Biochemist: How does a binder cover a site that mixes oily side chains with amides and charges, which are costly to strip of water? The target is a solute-binding protein family 3/N-terminal domain-containing protein from a Bacillota bacterium.

Its sequence: MSGNYNVIASGMTITDERKEVVNFSEPYINAGLVIITRAGEQGIKGPEDLDGKRLAVQINSTGDLAATKMQEEEGIGIVSIKRFNQATDPFLELKNGAADAVVMDLPVAGAQMKASPGVYKIIGEAFTTEEYGLALRKSDTELLKKVNNALAALKTNGKYDELYQQYFGE

The starting 72-residue minibinder: SRAIEMLRERLAEFGSEVNSDRLYEFGKSIVESLIRQTEGIPENDYPRIADIFFQADFALAILSYIDEEENQ

This is the structural model for those sequences.
Amino acid sequence: MSGNYNVIASGMTITDERKEVVNFSEPYINAGLVIITRAGEQGIKGPEDLDGKRLAVQINSTGDLAATKMQEEEGIGIVSIKRFNQATDPFLELKNGAADAVVMDLPVAGAQMKASPGVYKIIGEAFTTEEYGLALRKSDTELLKKVNNALAALKTNGKYDELYQQYFGE
Amino acid sequence: SRAIEMLRERLAEFGSEVNSDRLYEFGKSIVESLIRQTEGIPENDYPRIADIFFQADFALAILSYIDEEENQ
């Protein structure tokens, strides 16, 4: 691994492995995975209820990885996982009755559900914890302090909620 | 693409207002990373596009806050 890191990234999942090479801000988005169904679904209350179900996911998303792990490693009898290039396509599968559930990051699911009120529902709470932070070079310790102070201020003064509502709300 | 043009406009607006060259370079790095991510996203994949723009707008808001604090 190079000792000269020009690492500044948004949307970087905070992990212990990545913390070895960058500093992370406090999390600015919590993007845990949720199960989404048609609004009228009554048989799915959590991941264990995906036994016997057909899933749709966005290919190479965290939802795809989690659904695959549940099927291949965790013994949940998921019947099929269809993988799509666009985040909108799994929701069409739900609407058309070709899938029983979608597994997707909460903010991305929220954006889709905002576009189609009343068609879908999120089952319970997020069943994973995923946090994204800004990644900074290890040497940028004073900038990190300022970033965290700004993040806290923007959460307190309502700017964070304004932006979240603009893109993911309702 | 139009999404990439809109991201560049956000960076240009930030650049016209920010006082710190260091903060501008940080913001540029963030937006350029988001532009690269956007190149793989179809323009009609609006949930993915919304996620990209939330990240851009919030990151630039953080940097604008810091810049304002440093000029007080």

Structural biologist: The structures, and each change's effect on binding, are computed rather than measured. Every mutant is compared with the parent sequence, the best binder so far.

Biochemist: Would skipping D45H/A50W/Q55D mean missing a better binder?

Structural biologist: No, predicted binding falls sharply. The binder's loop residue D45 normally hydrogen-bonds to the backbone of target A87, while in helix 3, A50 touches target Y167 and Q55 hydrogen-bonds to target S10, G11 and Y28. The mutant cannot be placed reliably, so the cause is uncertain.

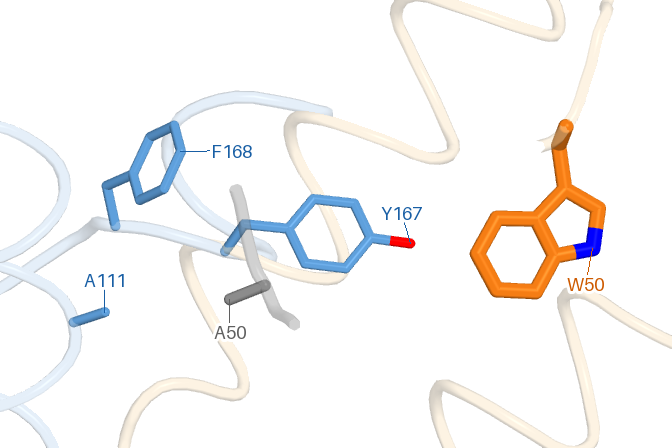
A50W overlaid on the parent's pose near target A111, Y167 and F168, with the old side chain gray, the new orange and target residues blue. These views use one predicted model apiece and draw its polar contacts as dashes; the text counts only contacts that most of the models share.

Biochemist: If the parent sequence acquires R48K/E70Q, which way does binding move?

Structural biologist: Steeply downward in the prediction, with no dependable pose. Beforehand, helix 3's R48 rests against target A87, and E70 forms a salt bridge with target K146. Lysine keeps the charge but changes shape, and glutamine is neutral; either could matter.

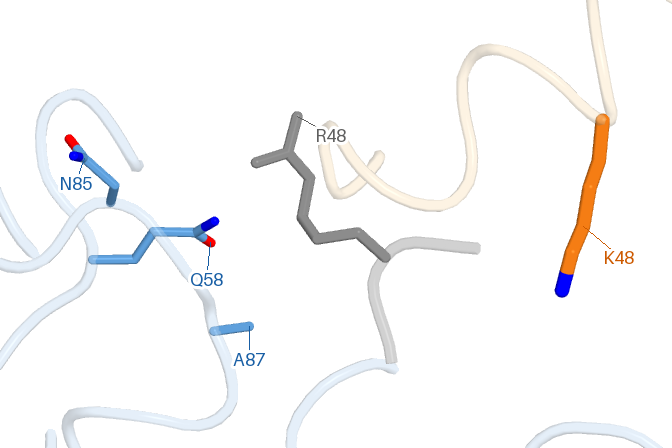
R48K overlaid on the parent's pose near target Q58, N85 and A87.

Biochemist: Does S29T/A50V/Q55D make the binder stick better?

Structural biologist: No, modelled binding is far worse, and the placement is unresolved. Helix 2's S29 only grazes target I8. Enlarging A50 and making Q55 acidic recur here, so I suspect crowding or buried charge, though neither is isolated.

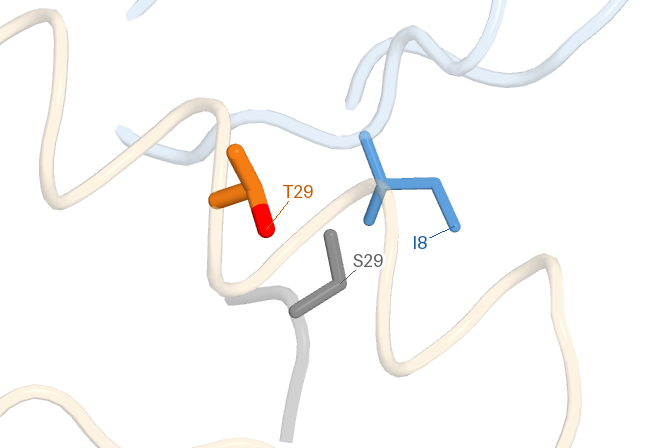
S29T overlaid on the parent's pose beside target I8.

Biochemist: Would I lose a better binder by dropping Y46E/D57A/F58I?

Structural biologist: Yes, it is predicted to bind better and becomes the parent sequence. Yet along helix 3, E46 gives up target T88, Q112 and A115, A57 loses the hydrogen bond to target Y167, and I58 retains only target Y28 and Y160. Binder I62 gains target L151, but the contacts don't really explain the improvement.

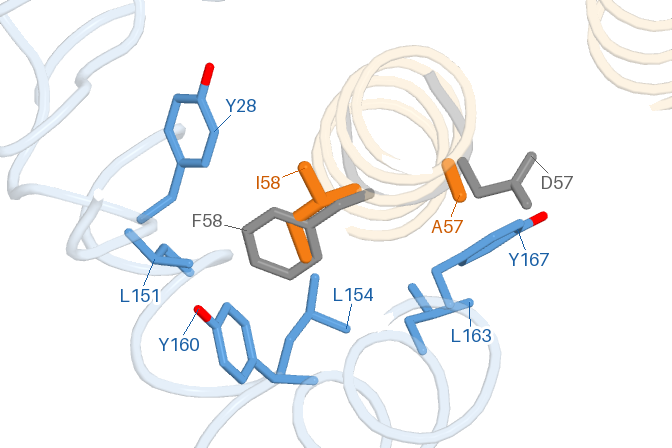
F58I/D57A among target Y28, L151, L154, Y160, L163 and Y167.

Biochemist: Where would N44Q/D45K send binding?

Structural biologist: Down, by the prediction. These loop substitutions erase hydrogen bonds to target Q58, Q86 and A87. Binder R48 also loses the salt bridge it now makes with target D105, suggesting that the loop helps position it.

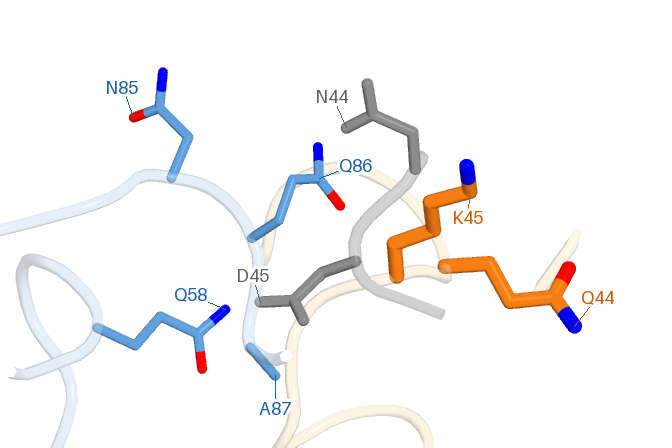
D45K/N44Q beside target Q58, N85, Q86 and A87.

Biochemist: Does S29D/R48Q/F53Y tighten the grip?

Structural biologist: No, computed binding weakens. D29 has no lasting partner, and Y53 meets target Y167 as phenylalanine does. The likeliest cost is Q48, which forfeits arginine's salt bridge to target D105 and hydrogen bond to target Q58.

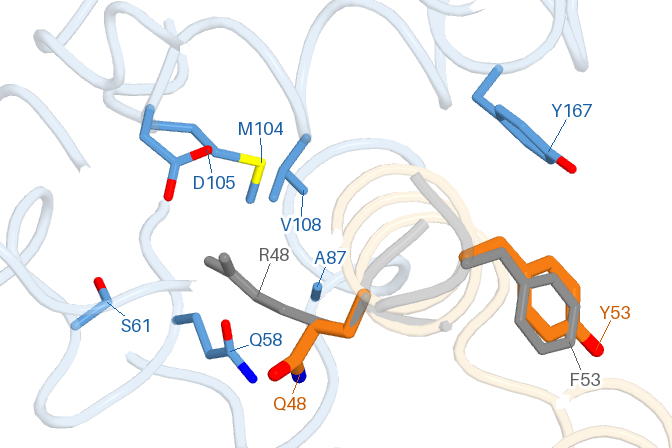
R48Q/F53Y near target Q58, D105, V108 and Y167.

Biochemist: If I set aside L34N/R48Y/A57P, am I overlooking an improvement?

Structural biologist: No, expected binding drops greatly, and no trustworthy pose emerges. L34 ordinarily lies against target S10, and A57 against target L163. Tyrosine cannot replace R48's charge, and proline may distort helix 3.

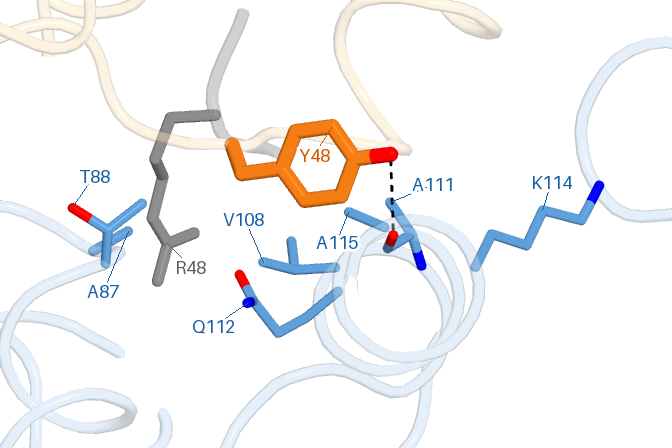
R48Y with target A87, T88, V108 and Q112.

Biochemist: Suppose the parent sequence takes N44Y/R48T/E70Y. What happens?

Structural biologist: Predicted binding declines. The binder loses salt bridges to target D105 and K146, although Y70 still touches that lysine. Hydrogen bonds to target Q58 and Q86 also disappear, so aromatic bulk seems poor compensation for polar pairing.

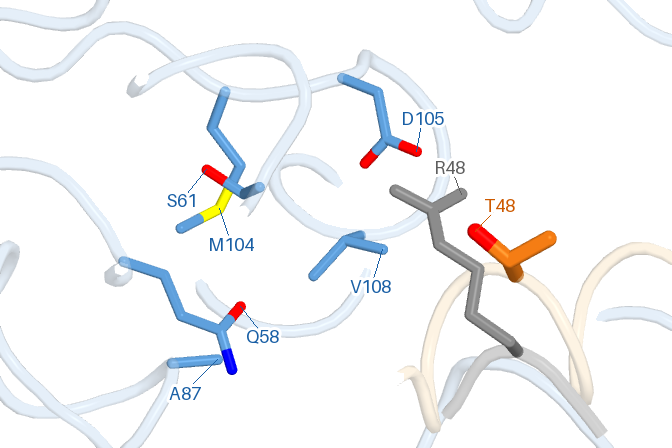
R48T near target Q58, A87, D105 and V108.

Biochemist: Is R10N/F53V/F54L a stronger binder?

Structural biologist: No, it is predicted to bind about the same, so the parent stays. Helix 1's position 10 skims target Y167 either way, and V53 still contacts it. L54 loses target I29 and Y160 but keeps L163, Y164, Y167 and F168, so smaller hydrophobic residues apparently suffice.

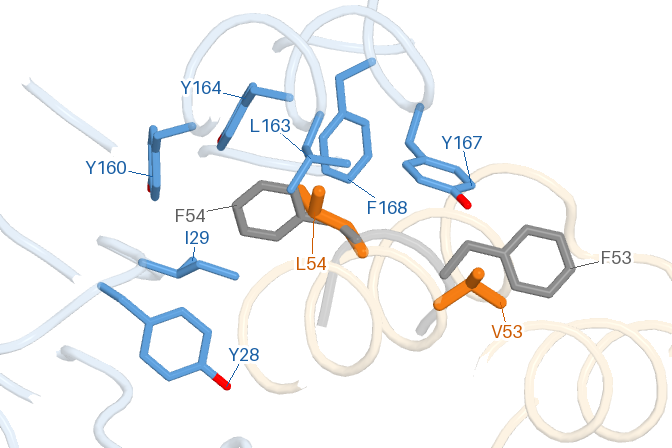
F54L/F53V against target I29, Y160, L163, Y164, Y167 and F168.

Biochemist: Would omitting L23A/P47D/A57R cost me a better design?

Structural biologist: No, modelled binding worsens. A23 loses only a glancing contact, but D47 abandons proline's seat on target A87, T88 and Q112. R57 hydrogen-bonds to target Y167 yet approaches target K159, which may repel it.

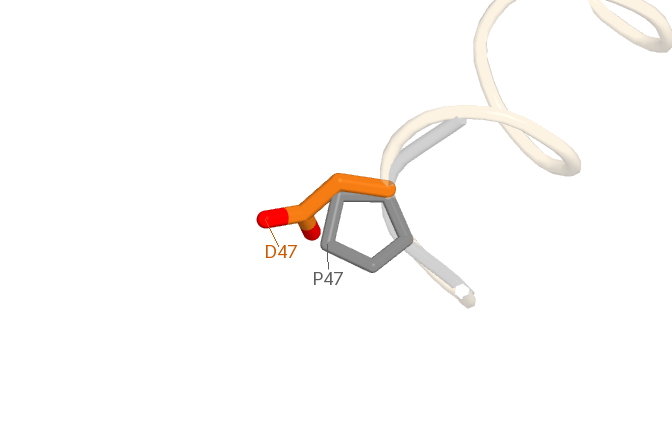
P47D, with the parent binder overlaid on the mutant's pose.

Biochemist: Which direction does D51E/A57D take us?

Structural biologist: Upward in predicted binding, and both substitutions carry forward. Helix 3's E51 keeps target V108 and F168, despite nearing the like charge of target D105. Restoring D57 recovers the hydrogen bond to target Y167, plausibly the benefit, though the two aren't separated.

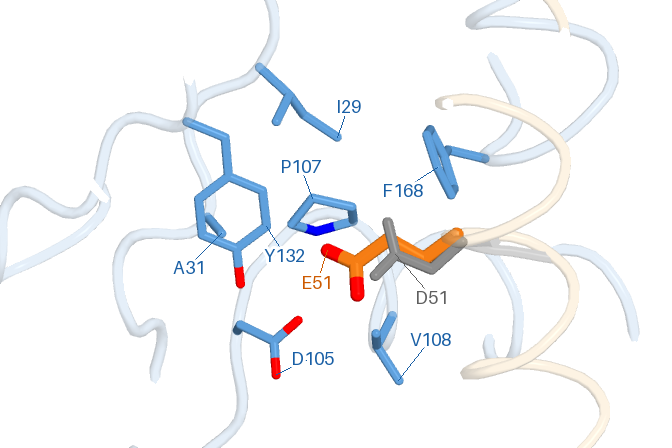
D51E among target D105, V108, Y132 and F168.

Biochemist: Does N44D/E51F improve binding?

Structural biologist: No, computed binding stays roughly level, and the parent is retained. D44 preserves the hydrogen bond to target Q86. F51 adds target I29, A31, P107 and Y132, while binder D45 loses packing against target A87. The contacts leave the lack of gain unexplained.

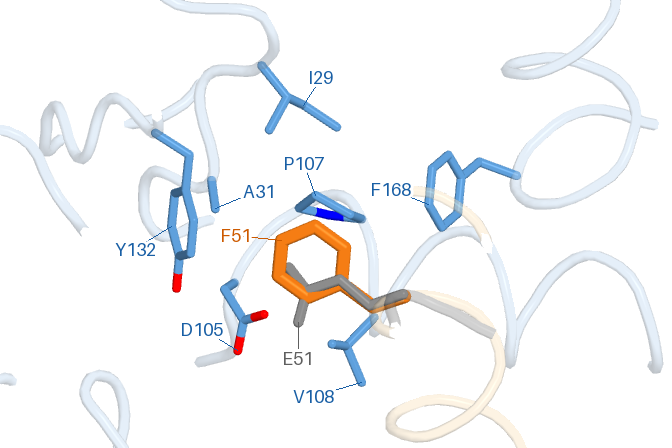
E51F among target I29, A31, P107, V108, Y132 and F168.

Biochemist: Would leaving out F26Y/E46F/E51F sacrifice a better binder?

Structural biologist: Yes, predicted binding improves, making this the parent sequence. Helix 2's Y26 keeps target L143, adds L136 and hydrogen-bonds to the backbone of target A135. F46 reaches target T88, Q112 and A115, which glutamate leaves uncovered, and F51 again fills the hydrophobic pocket. The credit may be shared.

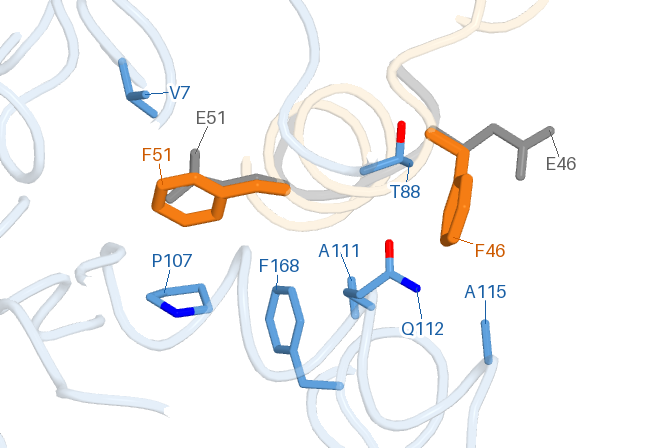
E51F/E46F near target T88, P107, Q112, A115 and F168.

Biochemist: With R22S/F51Y added, how would binding shift?

Structural biologist: Downward, the model suggests. In helix 2, S22 loses arginine's salt bridge to target D140, and Y26 switches its hydrogen bond from target A135 to that aspartate. Y51 loses target A31 and Y132, perhaps because its hydroxyl fits poorly.

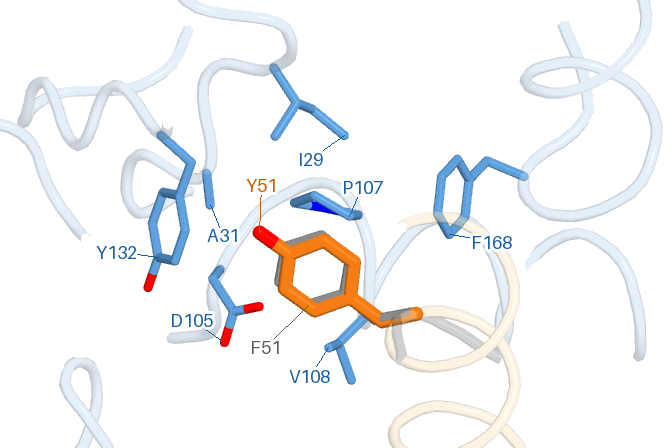
F51Y among target I29, A31, P107, V108, Y132 and F168.

Biochemist: Does D45Y/F51T/I66W hold the target more firmly?

Structural biologist: No, predicted binding is much weaker. Y45 loses the hydrogen bonds to target Q58 and A87, and the small T51 merely brushes target F168. Helix 3's W66 gains a hydrogen bond to the backbone of target K146, apparently too little compensation.

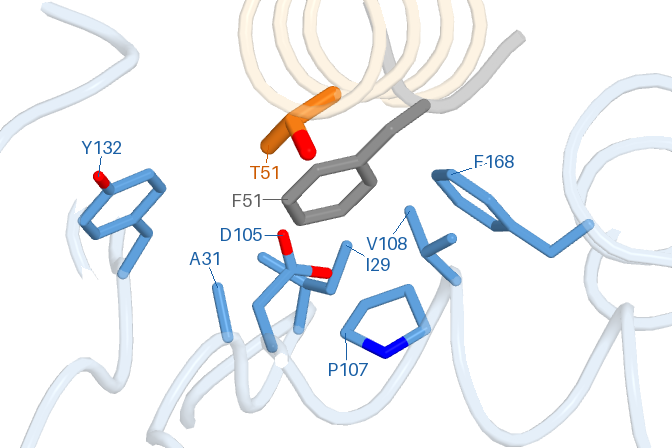
F51T among target I29, A31, P107, V108, Y132 and F168.

Biochemist: Which design comes out best?

Structural biologist: The one carrying F26Y/Y46F/D51F/F58I relative to the start, which it far surpasses in predicted binding: SRAIEMLRERLAEFGSEVNSDRLYEYGKSIVESLIRQTEGIPENDFPRIAFIFFQADIALAILSYIDEEENQ

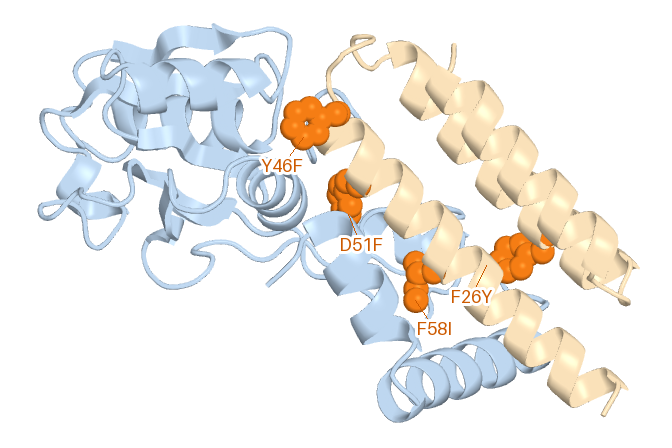
The final complex, with the target pale blue, the binder pale orange and side chains differing from the start as orange spheres.

Biochemist: So what does this target want?

Structural biologist: The predictions favor a hydrophobic face on binder helix 3: F46 and P47 against target T88 and Q112, F51 in the pocket by target Y132, phenylalanine or leucine at 54, then I58, I62 and I66. Around it, they favor matched polar partners: binder R22, R48 and E70 opposite target D140, D105 and K146, with hydrogen bonds from binder Y26, D45 and D57.

They disfavor mutants that replace binder D45 or R48, put aspartate at 47 or 55, enlarge A50, swap F51 for tyrosine or threonine, or place proline or arginine at 57. Because the substitutions come in groups, each individual preference remains an inference.